The target is an archaeal [Fe-S]-binding protein.

Target sequence: MAKRLAILDANRCVGCQLCMLACSERLGFAGLNKSAIRVVSTGGVERGFTIIVCRACSDPPCARACPEDALRIREGGGVILIPDRCNGCGHCVEACDLGAIRLDEETQKPIVCVYCGYCADFCPHGVIALQEVGR

Starting minibinder: QKRLKRILRLLYRLFKRFKNPEALKKFFSEMEPENFESFYDYFSELFEELLEYVKKEFDDDDDSEEFRRRFLKFLKRFKESMYIHYEEYVLQ

Co-folded model of the target and the binder:
């Protein structure tokens, strides 16, 4: 059964950014700029936060937009990046309605969630969790 | 306590990656100001608990007092850099 990040209660998010730190750290980088999950303020502390992360679409527009077939559709939803096929065009970034894909400035390849759930382990308020698709 | 241990493990891994003083300044500059305000609010309330935990209970595979002292020094520098960033980009 395929799993993906679920946002359980965005109102509990306090913007601590531990999820972003964890995602970048898992990939071997310090900082926030390699994280596949993002926390964005919606206009100050009183207005809360938006969590942007891949939702593992069943018919992913990012894969349809890729001219090199570098984003294979994952069984059960979402995509898997095949880096050697990617030419760096960025069509996948524009195609994602959620804004969940950014290009890595160093590699020019998309930063794509790998559905590991590591970010959720560090959320102090249960805002996100790794869940099976179809629940 | 389990939450503090998790946060400290992340900070410990950050400690191992920062090789120079400017790395912390860059780290905070990568946050948008509103995101940094939220980060600051979260950590300013918990930082004393983090320091106390490291002084008494944190043991990362090594009981060396020298390692603990170096990590405490890093945490204090992290706190100082965070406060300087707050003053430069939020309070102004």
């Amino acid at each position: 059964m395929a799993k993906r990040l679920a946002i359980l209660d965005a109102n509990r998010c306090v913007g601590c950014q531990l999820c972003m730190l964890a995602c970048s750290e898992r990939l071997g980088f310090a900082g926030l700029n390699k994280s596949a999950i993002r926390v964005v303020s919606t206009g100050g502390v009183e207005r809360g936060f938006t969590i942007i992360v891949c939702r593992a679409c069943s018919d992913p527009p990012c894969a349809r937009a890729c001219p090199e077939d570098a984003l294979r559709i994952r069984e059960g939803g979402g995509v898997i990046l095949i880096p050697d096929r990617c030419n760096g065009c960025g069509h996948c970034v524009e195609a994602c309605d959620l804004g969940a894909i950014r290009l890595d400035e160093e590699t020019q390849k998309p930063i794509v969630c790998v559905y590991c759930g590591y970010c959720a382990d560090f959320c102090p308020h249960g805002v996100i969790a790794l869940q099976e698709v179809g629940r | 306590q389990k939450r503090l241990k998790r946060i400290l493990r992340l900070l410990y891994r950050l400690f191992k990656r920062f090789k120079n003083p400017e790395a912390l300044k860059k780290f905070f500059s990568e946050m948008e100001p509103e995101n940094f305000e939220s980060f600051y609010d979260y950590f300013s309330e918990l930082f004393e608990e983090l320091l106390e935990y490291v002084k008494k209970e944190f043991d990362d595979d090594d009981d060396s007092e020298e390692f603990r002292r170096r990590f405490l020094k890093f945490l204090k520098r992290f706190k100082e850099s965070m406060y300087i960033h707050y003053e430069e980009y939020v309070l102004q």

All structures and binding effects described here are computed predictions, not measurements.

The first mutant, with glutamate in place of Arg13 and glutamine in place of Met31, ranks worse than its parent, the starting design. Arg13 forms a salt bridge with target Glu25 and a hydrogen bond with target Tyr118, while Met31 touches target Leu32. Charge repulsion is a plausible cause, but the mutant cannot be placed reliably on the target.

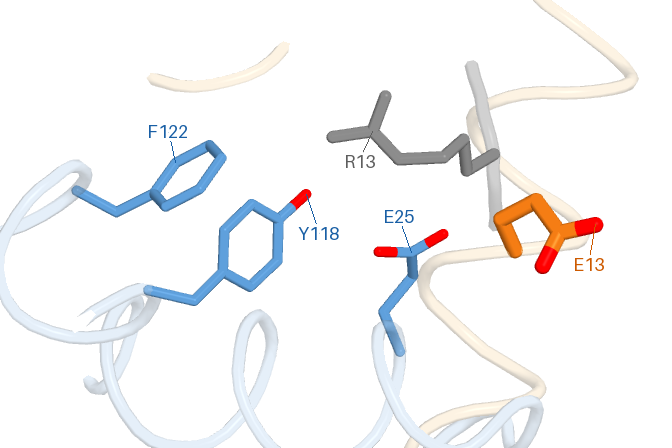
Glutamate (orange) in place of Arg13 (gray), overlaid on the parent's pose, with target Glu25, Tyr118 and Phe122 (blue). Dashes in these pictures mark polar contacts in a single prediction; the text follows the consensus of the predictions, so the two can differ.

Lysine in place of Arg6, with aspartate in place of Glu34, is predicted to strengthen binding. Position 6 loses its hydrogen bond to the target's Asp121 backbone, and position 34 its bond to target Ser41. New contacts may compensate, including a hydrogen bond from binder Ser38 to the target's Gly15 backbone. This mutant becomes the parent.

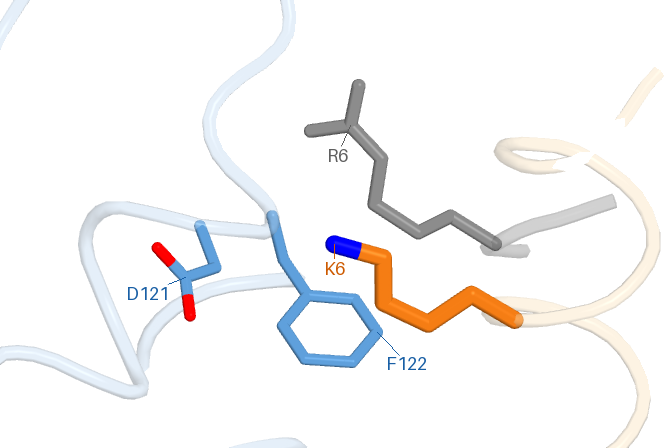
Lysine in place of Arg6, with target Asp121 and Phe122.

Isoleucine in place of Leu14 and lysine in place of Ser38 are predicted to weaken binding. Ile14 keeps target Leu21 but loses Glu25 and Ala30, and Lys38 gives up the bond to target Gly15. A long, charged side chain may fit poorly against that loop.

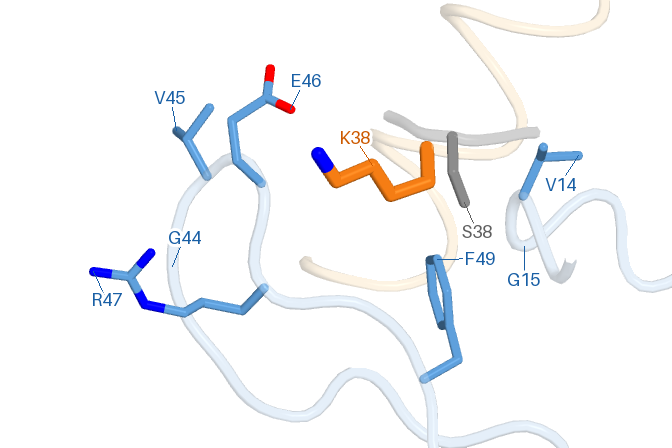
Lysine in place of Ser38, with target Gly15, Val45 and Phe49.

A mutant with leucine in place of both Phe27 and Asn35 ranks better. Leu27 keeps the ring's partners. Leu35 trades hydrogen bonds to the target's strand backbone for contact with its Val39 and Phe49, suggesting that this patch suits a nonpolar side chain. Both mutations are carried forward.

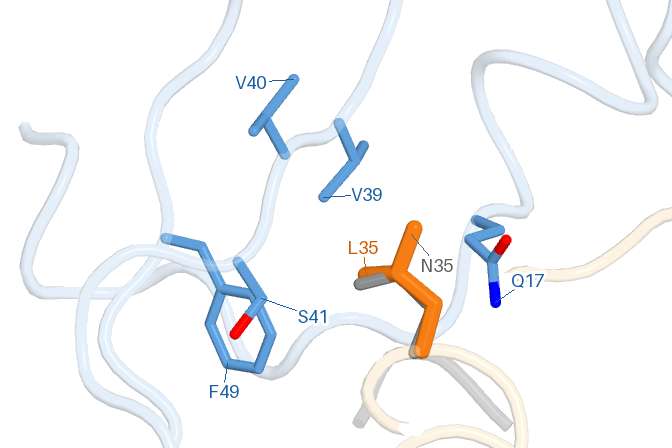
Leucine in place of Asn35, with target Gln17, Val39 and Phe49.

Methionine in place of Arg3, with alanine in place of Glu30, ranks about the same. Met3 keeps target Pro124 and adds Phe122, while Ala30 loses hydrogen bonds to target Leu32 and Asn33. Gain and loss may cancel, and the parent stays.

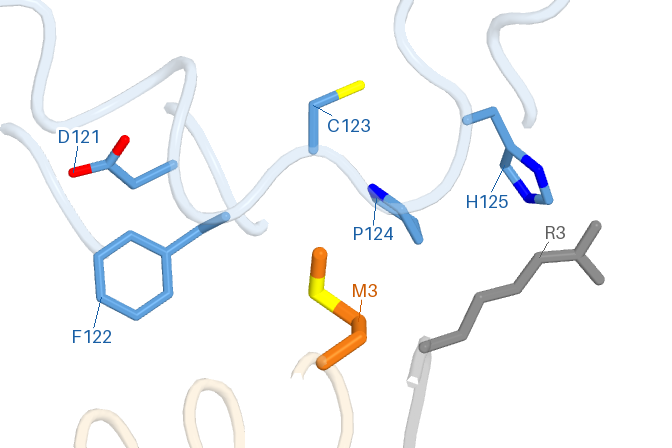
Methionine in place of Arg3, with target Phe122 and Pro124.

With tyrosine in place of both Leu10 and Arg17, the design is less likely to bind, by the model. Tyr10 retains leucine's hydrophobic neighbors and adds a hydrogen bond to the target's Leu21 backbone. Tyr17, however, loses the salt bridge and hydrogen bond to target Glu25, and binder Ile7 and Leu14 shed contacts, perhaps displaced by the rings.

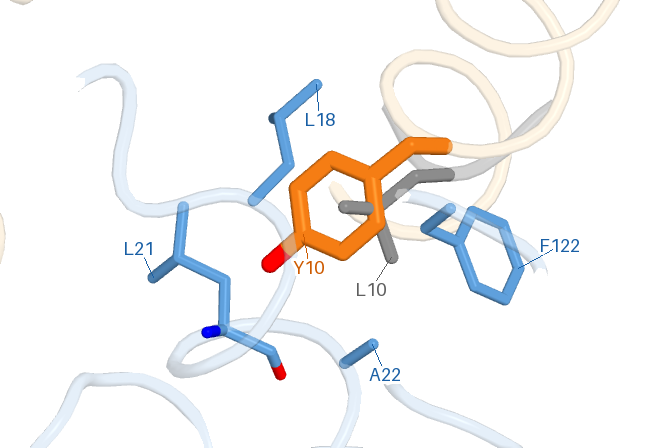
Tyrosine in place of Leu10, with target Leu18, Leu21, Ala22 and Phe122.

Glycine in place of Ser38 and phenylalanine in place of Tyr42 are predicted to be advantageous. Gly38 only grazes the target, while Phe42 keeps target Cys16 and exchanges Val14 for Leu18 and Pro124. The backbones of binder Phe39 and target Gly15 now share a hydrogen bond, so the trimmed side chains may allow a closer approach. This is the new parent.

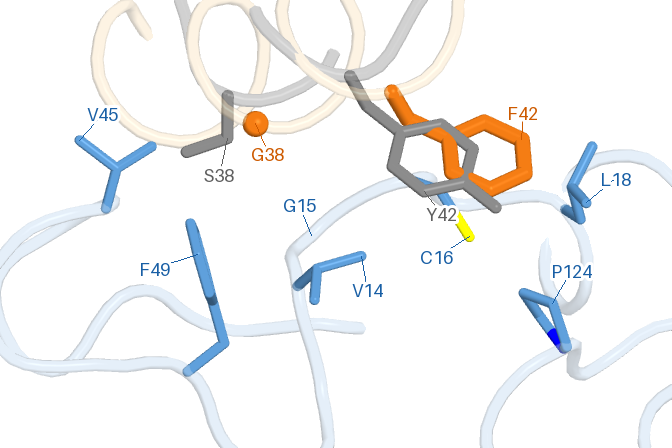
Phenylalanine in place of Tyr42 and glycine in place of Ser38, with target Gly15, Cys16, Leu18 and Pro124.

Valine in place of Ile7, with alanine in place of Leu27, ranks better. Val7 still meets target Leu18, and Ala27 still lies against target Gly31 and Leu32. Binder Arg9 and Arg13 gain contact with target Phe122 and Tyr118, respectively, possibly because less bulk lets the helices settle. Both mutations join the parent.

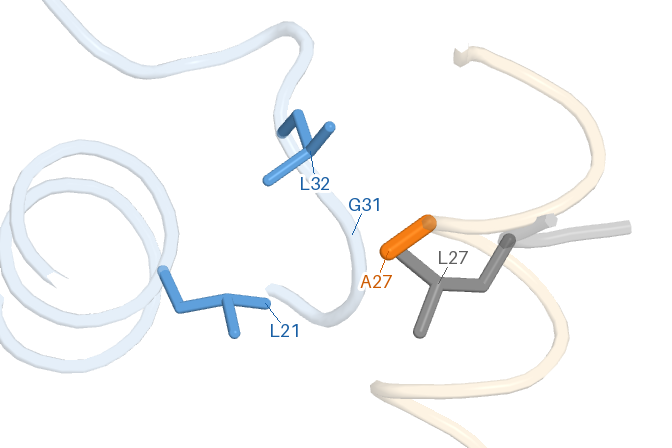
Alanine in place of Leu27, with target Leu21, Gly31 and Leu32.

Arginine in place of Lys6 and lysine in place of Pro33 are predicted to be tolerated, without gain. Either basic residue at position 6 donates a hydrogen bond to the target's Cys123 backbone, and position 33 makes no lasting contact. The parent is unchanged.

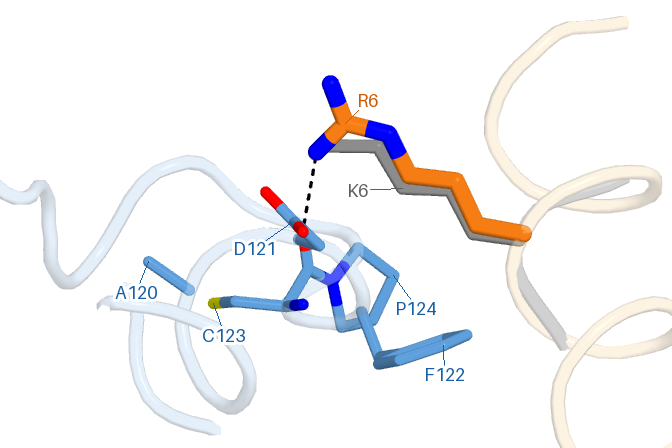
Arginine in place of Lys6, with target Asp121, Phe122 and Cys123.

Leucine in place of Phe18, with arginine in place of Glu88, is predicted to weaken binding greatly. Phe18 spans target Phe29 and Ala30, whereas leucine reaches only Ala30. Position 88 does not engage the target, so the lost aromatic contact is the likelier cause, although the charge reversal could act indirectly.

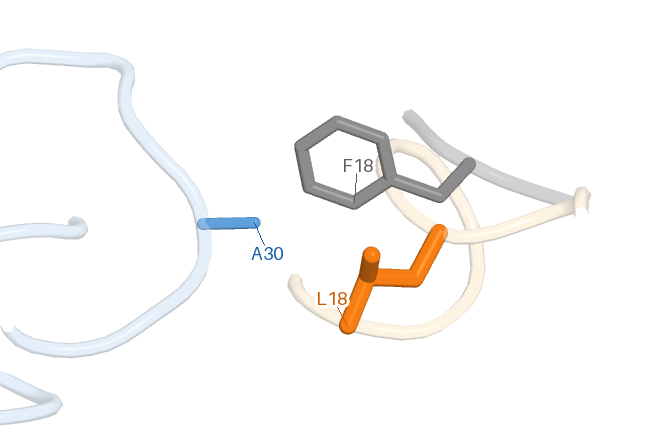
Leucine in place of Phe18, with target Ala30 and the parent overlaid on the mutant's pose.

Arginine in place of both Val7 and Lys79 ranks far worse. Arg7 still touches target Leu18, but binder Arg3, Lys6 and Arg9 lose contacts along target residues 122 to 124. Since position 79 has no stable target partner, a bulky charge on a hydrophobic patch is the probable cause.

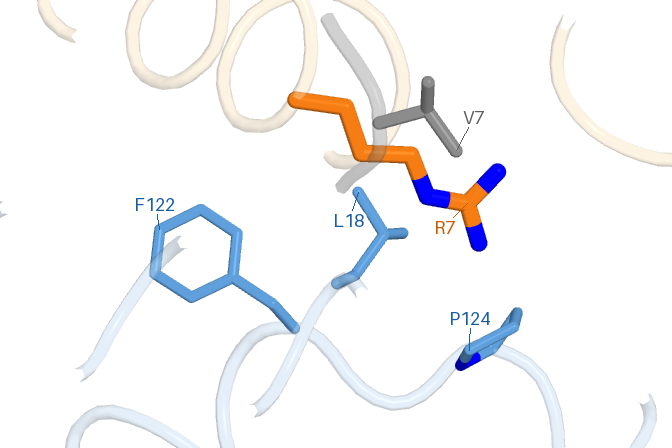
Arginine in place of Val7, with target Leu18, Phe122 and Pro124.

Arginine in place of Lys6, now with asparagine in place of Asp41, leaves predicted binding about the same. The bond to target Cys123 persists, and either residue at position 41 merely brushes target Val45. Neither mutation is kept.

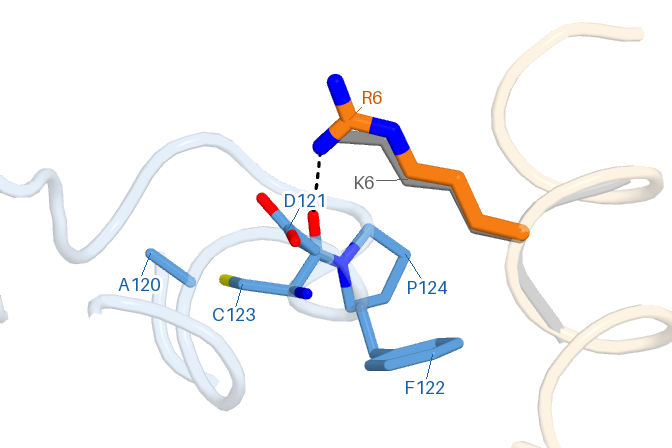
Arginine in place of Lys6, with target residues Ala120 to Pro124.

Tyrosine in place of Arg9 and leucine in place of Phe18 are predicted to be damaging. Tyr9 still rests against target Phe122, but binder Arg13 lets go of target Tyr118, and position 18 again loses target Phe29. The repeated setback suggests that Phe18 matters, though neither mutant changes it alone.

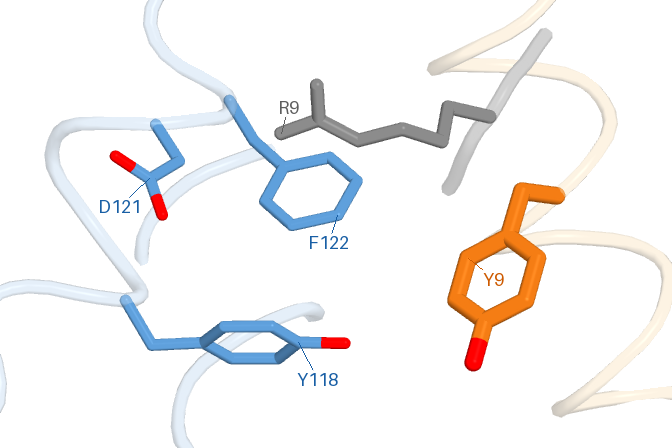
Tyrosine in place of Arg9, with target Tyr118, Asp121 and Phe122.

With arginine in place of Ala27 and methionine in place of Phe36, the model finds binding far less likely. Arg27 keeps target Gly31 but swaps Leu32 for Asn33, and binder Ala23 loses its backbone hydrogen bond to that glycine. Met36 forfeits only a faint contact with target Gln17. Because phenylalanine and leucine at position 27 both preserve the Leu32 contact, arginine's charge or reach may matter more than bulk alone.

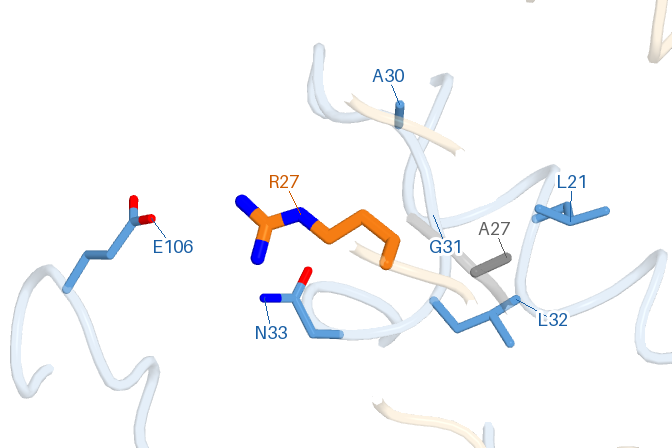
Arginine in place of Ala27, with target Gly31, Leu32 and Asn33.

Valine in place of Ala23, with isoleucine in place of Met31, ranks worse. Ile31 retains target Gln17 and Leu32, but Val23 loses the backbone bond to target Gly31, and binder Lys26 leaves the same loop. The branched side chains may hinder a close fit.

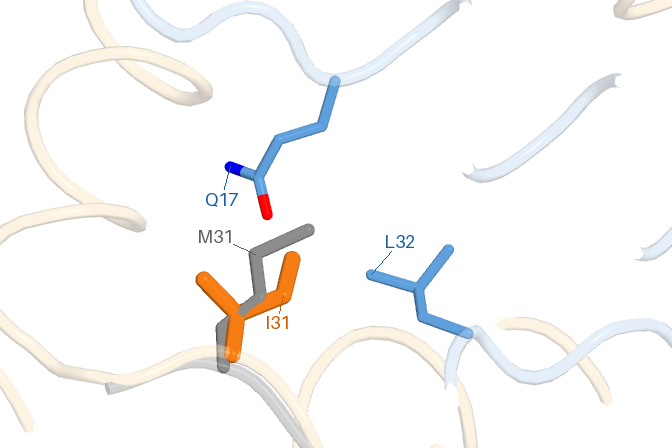
Isoleucine in place of Met31, with target Gln17 and Leu32.

Valine in place of Lys6 and glutamine in place of Arg17 rank about level with the parent, which is retained. Val6 exchanges the bond to target Cys123 for contact with Phe122. Gln17 hydrogen-bonds to both backbone and side chain of target Glu25, which may offset the lost salt bridge.

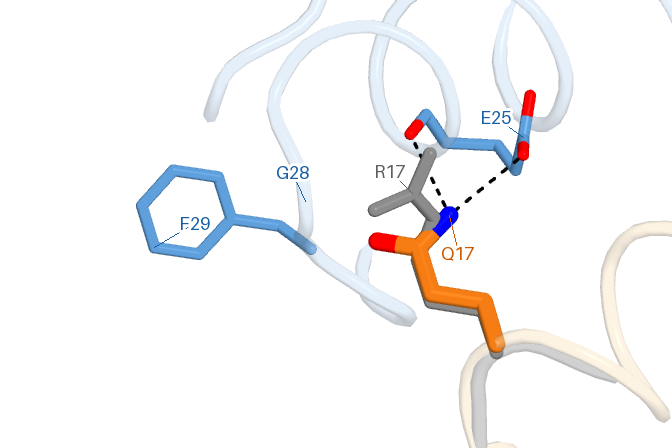
Glutamine in place of Arg17, with target Glu25, Gly28 and Phe29.

The best design is therefore the eighth mutant, which has accumulated Lys6, Val7, Ala27, Asp34, Leu35, Gly38 and Phe42. It ranks far better than the start, and its interface is predicted with confidence.

Final sequence: QKRLKKVLRLLYRLFKRFKNPEALKKAFSEMEPDLFEGFYDFFSELFEELLEYVKKEFDDDDDSEEFRRRFLKFLKRFKESMYIHYEEYVLQ

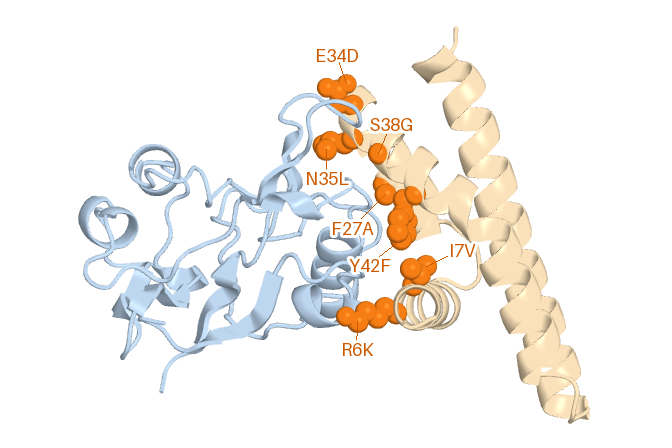
The final complex, with the target pale blue, the binder pale orange and the mutated side chains as orange spheres.

Because the mutations come in pairs, preferences at single positions are inferences. On the binder's first helix, the predictions favor aliphatic residues at 7 and 10 against target Leu18, and an aromatic ring at 18 against target Phe29. Facing target Glu25, they favor arginine at 13 and a flexible hydrogen-bond donor at 17. Position 6 is permissive.

Along target residues 30 to 32, they favor alanine at binder positions 23 and 27. On the third helix, they favor aspartate at 34, leucine at 35 against the target's strands, and glycine at 38 with phenylalanine at 42 near target Gly15 and Cys16. They disfavor an acid at binder position 13, tyrosines at 10 and 17 together, a branched residue at 23, and long, positively charged side chains at 7, 27 or 38.